# Side-chain swaps in a minibinder against a 2OG-Fe(II) oxygenase

The binder covered a largely hydrophobic surface on a 2OG-Fe(II) oxygenase from Pseudomonadota, comprising the N-terminal segment, an exposed strand and a neighbouring helix with charged flanks. All structures and binding effects here were predicted, and none was measured.

Target sequence: MPDFLTQRQTQALATECMAMYAAQLLTPARVGAKRAATLLRGDSTRWFQPDALSPRQQTFADRIEALQMALNRELFLGLVDSESHYAVYRPGTGYTRHLDCLRNNDSRVISAVFYLNEAWQDVEGGALRLYLADQTHHDVFPRAGTLLLFLSAQFEHEVLPATRDRMSIACWMRQRV

Starting 72-residue binder: QEFEVDEREVRIVEDDDGRRRVEAVIFRDEDGKILALIFFEGSPDDDDDDEDEAADDFDDEFRLFLRDLRRQ

Predicted structure:
Amino acid sequence: MPDFLTQRQTQALATECMAMYAAQLLTPARVGAKRAATLLRGDSTRWFQPDALSPRQQTFADRIEALQMALNRELFLGLVDSESHYAVYRPGTGYTRHLDCLRNNDSRVISAVFYLNEAWQDVEGGALRLYLADQTHHDVFPRAGTLLLFLSAQFEHEVLPATRDRMSIACWMRQRV
Amino acid sequence: QEFEVDEREVRIVEDDDGRRRVEAVIFRDEDGKILALIFFEGSPDDDDDDEDEAADDFDDEFRLFLRDLRRQ
């Protein structure tokens, strides 16, 4: 498979994410409607604002729109929009095992994660651990340029702790509720 | 189980540096609905400056992949 984004496009997103994090523009993430989730989820996030995307965020959003069109055409998923945020995990932080879509009251269908970390080594940890129905798992390390797609309601996963800062873009493609 | 895994394909490709990537994992429920899971790992050595051509190439391969996934 060719790359989802070029190396230059990936580096541009990583630079923006790091700059926003250093400027304290990311805030601790929450689970659901409440802010009492820092024990379960250790990242800081910044939602992309659909009416005020940066040029680099617009490049990412355009590529996600192309994915949505292909998914709708070939798999008939009825995807109508998406929501995205930057995520940064500090060393030693993670995200406990969860689903992205919690039953029928959630419009999320496809989870997409794009990784921004140059020169990542497996010994640094930080894998997304994807739990499979046969009680096994698969670890995806957060190397820059990697795109991960999965059904939001079907695949439990967690973020394992790393020894360095871990940057990503999380995106959810949604159906009309 | 609310769903049953009938078919699973894990495709792992090694690059010249010995790095592995997963291209696809395919799951189906009891009714044969596709629950497809797709993994794409980028190549940091791609130096093509034509970003529009690279995007079109990805989109074409992704459509073919989804079409093949639906048939299997």

Each variant was compared with the template, meaning the best design up to that point. Swapped residues always belong to the binder.

## Leu35 to Lys

Swapping Leu35 to Lys ranked lower. The leucine, on the binder's third strand, had only grazed target Leu151, Gln154 and Phe155. The variant had no reliable docked structure, so the cause remained unclear.

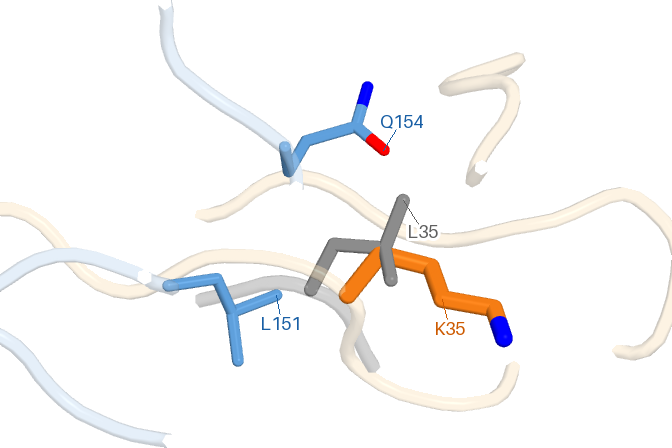
Leu35 to Lys by target Leu151 and Gln154, with the old side chain gray, the new one orange and target residues blue. Here and below, any dashes link polar atoms that lie close in one sampled model; only those that persist from model to model count as bonds in the text.

## Phe62 to Leu

Phe62 to Leu was predicted to be harmful. From the binder's helix, the ring had rested against target Met1, Leu67, Ala70, Leu71 and Leu149. Leucine may have been too small for that hydrophobic patch, though its placement was uncertain.

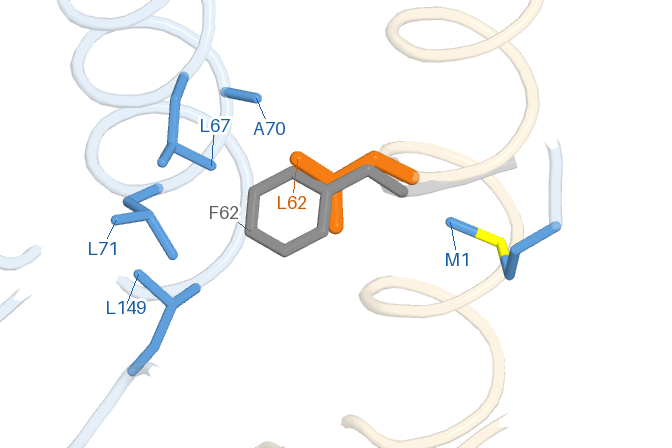
Phe62 to Leu among target Met1, Leu67, Ala70, Leu71 and Leu149.

## Arg8 to Lys, Leu35 to Met and Phe62 to Ile

Combining Arg8 to Lys, Leu35 to Met and Phe62 to Ile was inferior by the score. The binder's Arg8 had formed a salt bridge with target Asp134 and a hydrogen bond to Thr136. Changing it or losing the Phe62 ring could have mattered, but the model again gave no trustworthy pose.

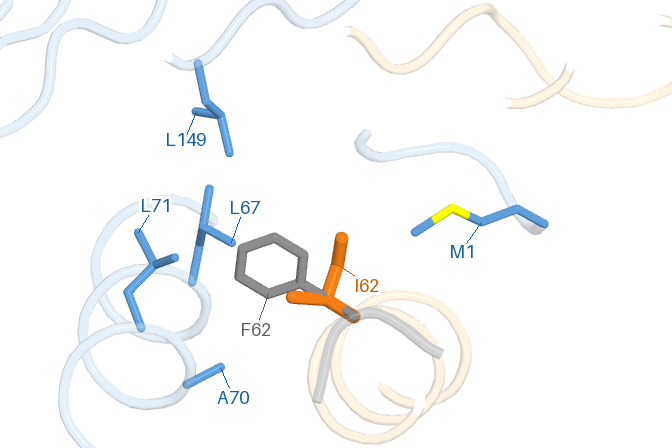
Phe62 to Ile among target Met1, Leu67, Ala70, Leu71 and Leu149.

## Glu41 to Pro

With Glu41 to Pro, the binder was predicted to bind far more tightly, and this became the template. The glutamate, just beyond the third strand, had hardly reached target Gly145 and Thr146, whereas proline settled against both. Binder Val5, Ile34 and Phe40 also gained packing, on target Phe155, Leu75 and Thr146 respectively. Proline restricts the backbone and may have steadied the strand's end.

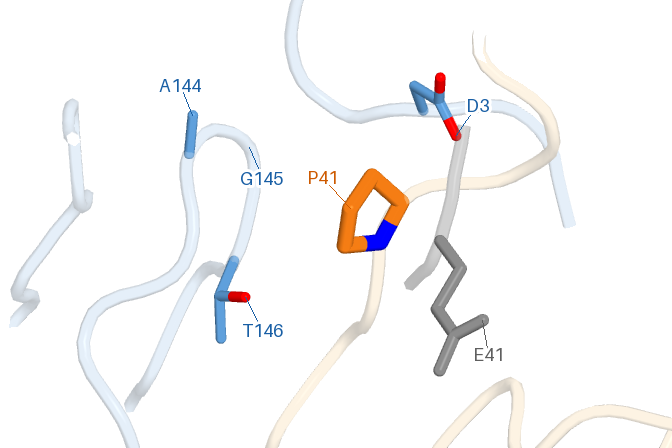
Glu41 to Pro near target Gly145 and Thr146, with the old binder laid onto the new pose.

## Leu66 to Arg

The Leu66 to Arg variant ranked lower. This helix residue had lain against target Ala70, Leu71 and Glu74. Arginine formed a salt bridge with Glu74 but left the other two, suggesting that an exposed ion pair could not replace hydrophobic packing.

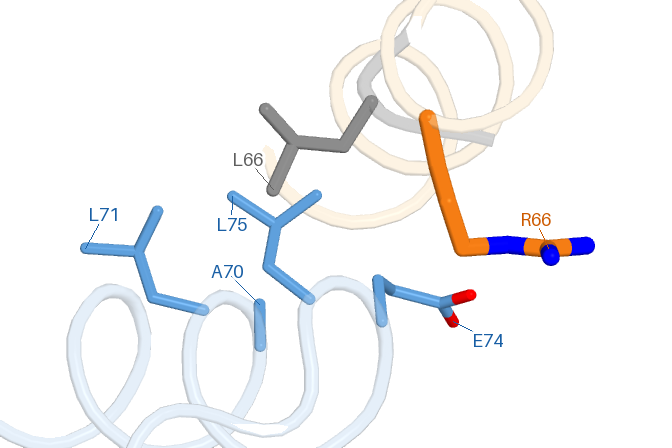
Leu66 to Arg beside target Ala70, Leu71, Glu74 and Leu75.

## Phe39 to Leu

Phe39 to Leu was superior by the score and was carried forward. Both side chains touched target Met1 and Leu147, and the strand's backbone hydrogen bond to Leu147 persisted. Some packing elsewhere was actually lost, so the contacts did not explain the gain.

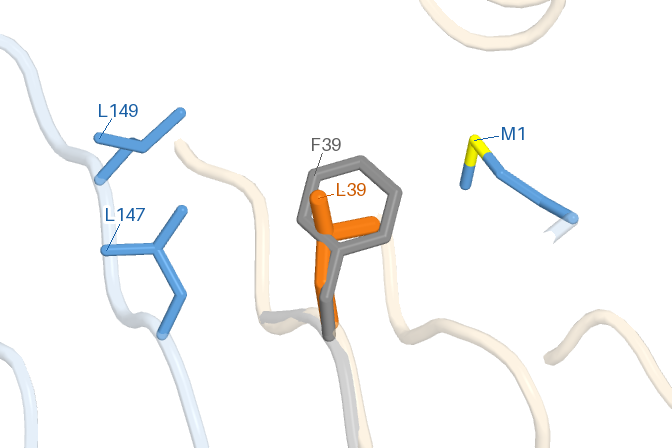
Phe39 to Leu near target Met1, Leu147 and Leu149.

## Leu35 to Lys

On this template, Leu35 to Lys was predicted to be harmless, but brought no gain and was not kept. Lysine preserved the backbone bond to target Leu151 and the packing on Gln154 and Phe155. It also leaned on Leu151 and hydrogen-bonded to Gln154. Its long aliphatic stem probably stood in for leucine.

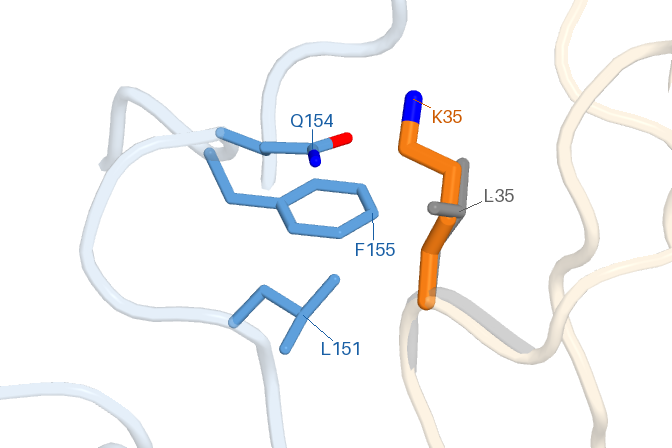
Leu35 to Lys beside target Leu151, Gln154 and Phe155.

## Leu37 to Tyr

Changing Leu37 to Tyr ranked far lower. Tyrosine retained this mid-strand position's backbone bond and packing with target Leu149. However, binder Leu39, Glu51 and Ala55 lost packing on target Leu147, Gln9 and Arg63 respectively, so the bulkier ring may have disturbed the surrounding fit.

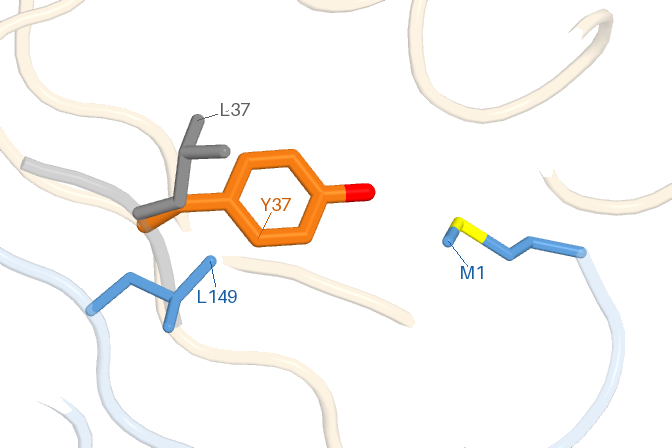
Leu37 to Tyr near target Met1 and Leu149.

## Arg8 to Asn, Ser43 to Pro and Asp49 to Leu

Together, Arg8 to Asn, Ser43 to Pro and Asp49 to Leu were predicted to be helpful, and all entered the template. These loop positions had made little contact. Asn8 stayed clear of the target, while Leu49 packed against target Thr6, and the backbones of Pro43 and binder Asp45 hydrogen-bonded to target Gln7. Better loop anchoring was a plausible reason, though no single swap could be credited.

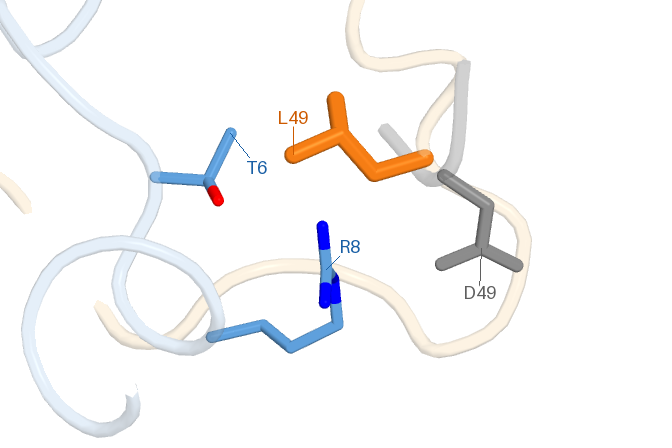
Asp49 to Leu near target Thr6 and Arg8.

## Leu35 to Lys, Ile38 to Leu and Asp50 to Ser

The variant with Leu35 to Lys, Ile38 to Leu and Asp50 to Ser was predicted to bind far more weakly. Lys35 again reached target Gln154, Leu38 added target Leu148 to its Val140 contact, and position 50 touched nothing consistently. Meanwhile the loop's backbone bonds to target Gln7 disappeared, as did binder Ile34's packing on target Leu75, perhaps outweighing those gains.

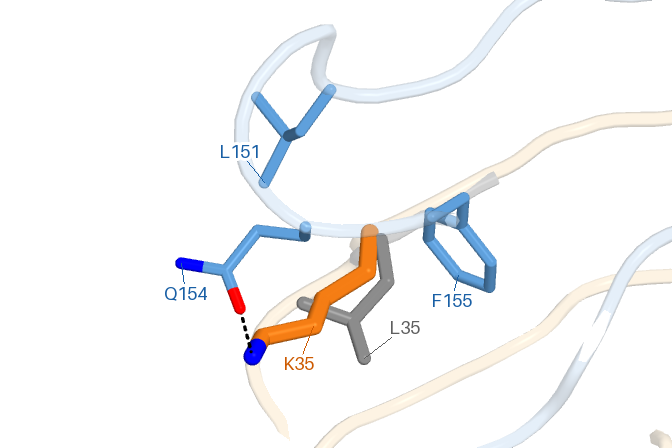
Leu35 to Lys alongside target Leu151, Gln154 and Phe155.

## Leu35 to Lys, Asp47 to Asn and Arg63 to Asp

Leu35 to Lys with Asp47 to Asn and Arg63 to Asp was far inferior by the score. Lys35 kept the strand pairing, and position 47 stayed unengaged. On the binder's helix, Arg63 had packed against target Arg73 and Glu74, forming a salt bridge with the latter. Aspartate paired with Arg73 instead, but lost the packing and sat near Glu74's like charge. That trade may have contributed, along with Pro43 releasing target Gln7.

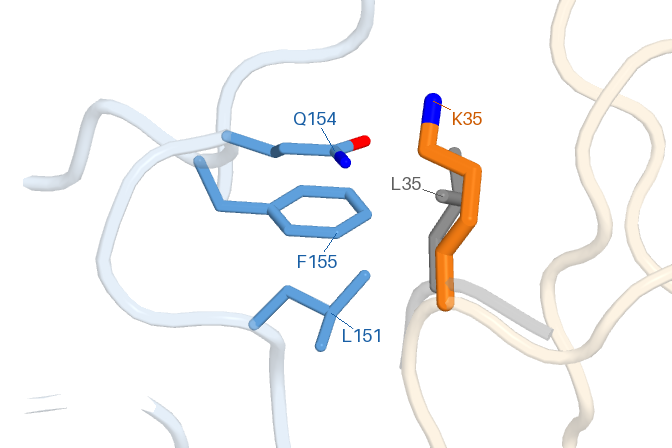
Leu35 to Lys next to target Leu151, Gln154 and Phe155.

## Glu23 to Val, Val25 to Leu and Glu51 to Asp

Making Glu23 to Val, Val25 to Leu and Glu51 to Asp together ranked lower. Val23 lost the glutamate's hydrogen bond and packing with target Met1, while Leu25 only brushed target His138. Asp51 held on to target Arg8 and Gln9 but no longer reached Thr6. Either shortened side chain could have been costly.

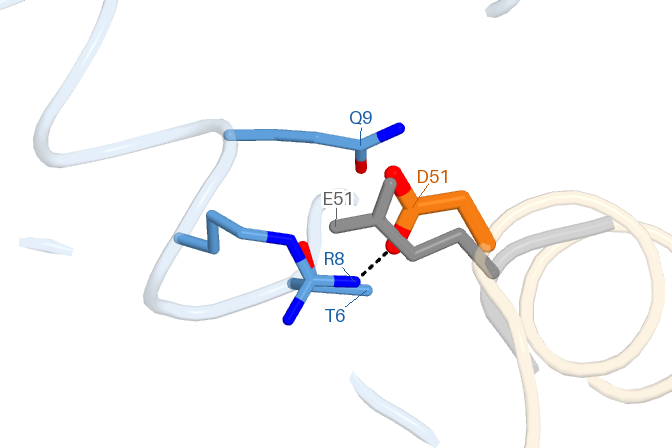
Glu51 to Asp near target Thr6, Arg8 and Gln9.

## Ala36 to Gly, Asp59 to Trp and Glu61 to Leu

The set of Ala36 to Gly, Asp59 to Trp and Glu61 to Leu was predicted to be very harmful. Glycine removed the methyl group that had sat against target Phe150 and Phe155, and may have loosened the strand. Trp59 exchanged a salt bridge with target Arg63 for packing on Ala66 and Leu67. Leu61 touched target Pro2 but gave up the hydrogen bond to Met1. Their individual costs could not be separated.

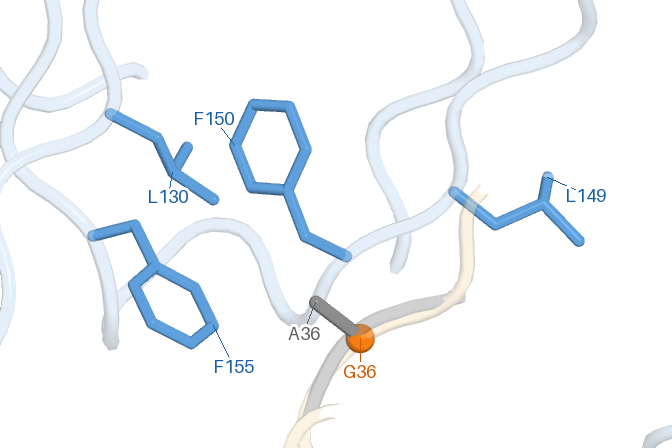
Ala36 to Gly by target Leu130, Leu149, Phe150 and Phe155.

## Leu35 to Lys

Tested alone again, Leu35 to Lys ranked about level, and the template stayed. Lysine kept the backbone bond to target Leu151 and the Phe155 contact, adding packing on Leu151 and Gln154. This suggested that the large losses in the two Lys35 combinations had depended on the accompanying swaps.

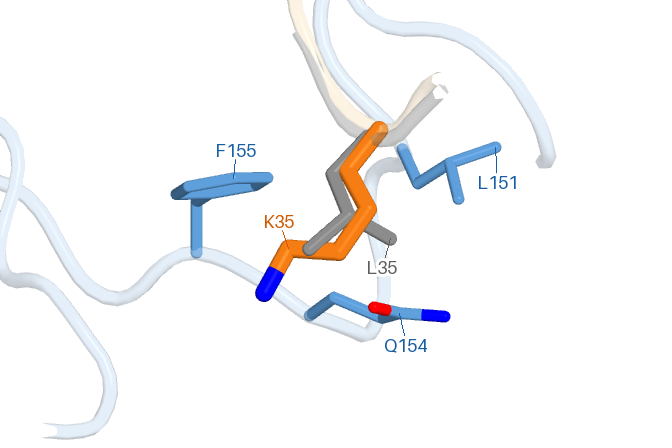
Leu35 to Lys against target Leu151, Gln154 and Phe155.

## Phe40 to Tyr

Phe40 to Tyr left predicted binding essentially unchanged and was not adopted. Either ring at this end of the strand rested on target Thr146, and the added hydroxyl found no target partner.

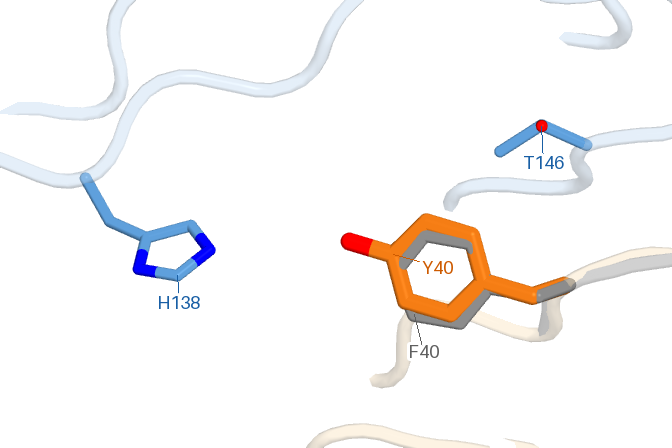
Phe40 to Tyr near target His138 and Thr146.

## Ala55 to Asp

Ala55 to Asp was inferior by the score. This helix alanine had packed against target Arg63. Aspartate made a salt bridge there, but binder Ile34, Pro41 and Pro43 lost contacts, hinting that the larger, charged group shifted the binder.

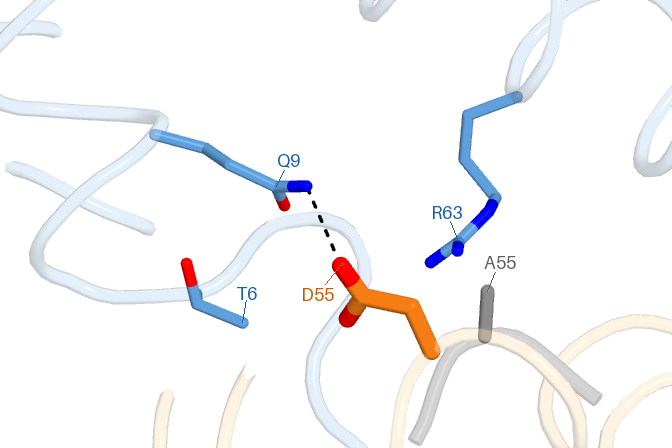
Ala55 to Asp near target Thr6, Gln9 and Arg63.

## Glu9 to Gly, Phe27 to Tyr and Leu39 to Phe

With Glu9 to Gly, Phe27 to Tyr and Leu39 to Phe, the binder was predicted to bind more weakly. Position 9 had no lasting contact either way. Tyr27 left target Leu132 and His138 and only skimmed Phe155. Phe39 added packing on target Met1 but undid an earlier favorable swap, so it too may have contributed.

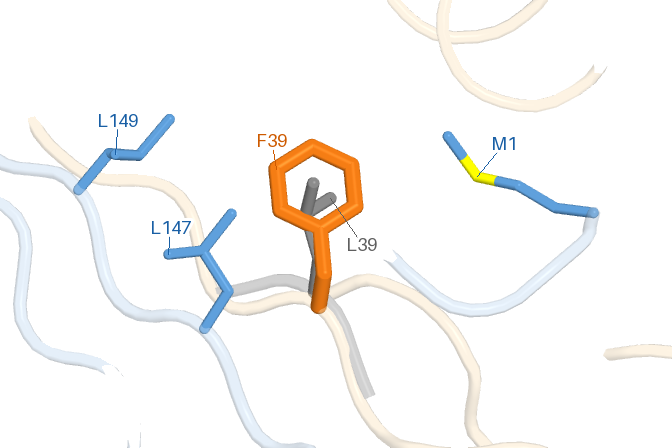
Leu39 to Phe near target Met1, Leu147 and Leu149.

## Phe58 to Leu

Replacing Phe58 with Leu ranked far lower. From the helix, the ring had spanned target Met1, Pro2, Asp3, Phe4 and Leu67. Leucine reached only Pro2 and target Arg63, and binder Asp45 let go of target Gln7. The broad aromatic face probably helped hold the target's N-terminus against the binder.

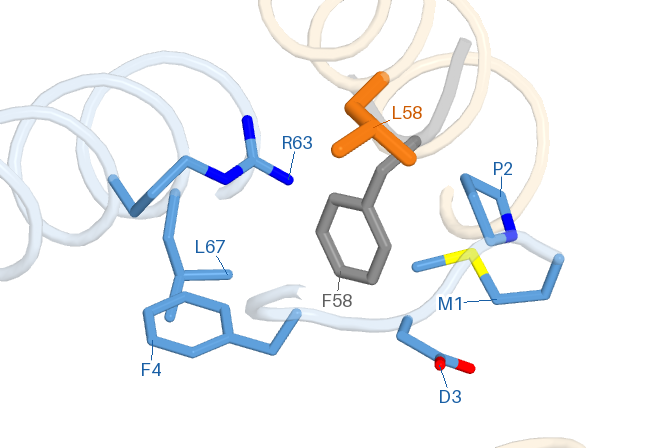
Phe58 to Leu among target Met1, Pro2, Asp3, Phe4, Arg63 and Leu67.

## The resulting design and the target's preferences

The best design carried Arg8 to Asn, Phe39 to Leu, Glu41 to Pro, Ser43 to Pro and Asp49 to Leu. It ranked far higher than the start, and its interface was modelled with confidence.

Final sequence: QEFEVDENEVRIVEDDDGRRRVEAVIFRDEDGKILALILFPGPPDDDDLDEDEAADDFDDEFRLFLRDLRRQ

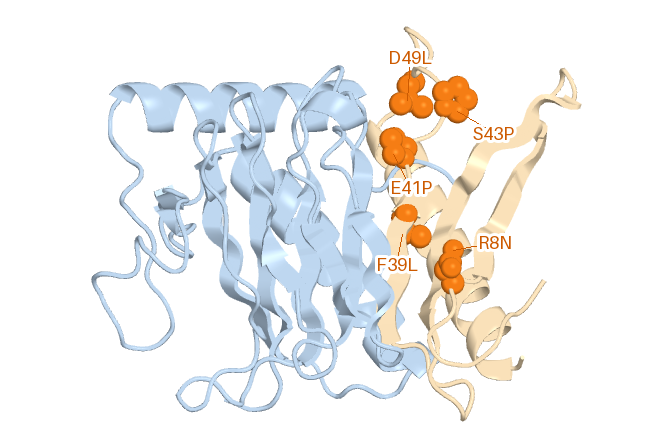
The final complex, with the target pale blue, the binder pale orange and side chains that differ from the start as orange spheres.

The predictions favored a binder strand pairing through positions 35, 37 and 39 with target Leu151, Leu149 and Leu147. Leucine was preferred to the aromatics tried at 37 and 39, and proline suited 41. Position 35 tolerated lysine once the template had improved, and 40 accepted tyrosine.

On the binder's helix, the predictions favored phenylalanine at 58 and, less certainly, 62, covering the target's N-terminus and Leu67. They also favored Ala55 against target Arg63 and Leu66 against Ala70 and Leu71. Loop contacts with target Thr6 and Gln7, and binder arginines around target Glu74, accompanied the best design, though their separate worth was untested. The main things to avoid were shrinking the helix's aromatic rings, crowding the middle of the strand, and trading close hydrophobic packing for a salt bridge.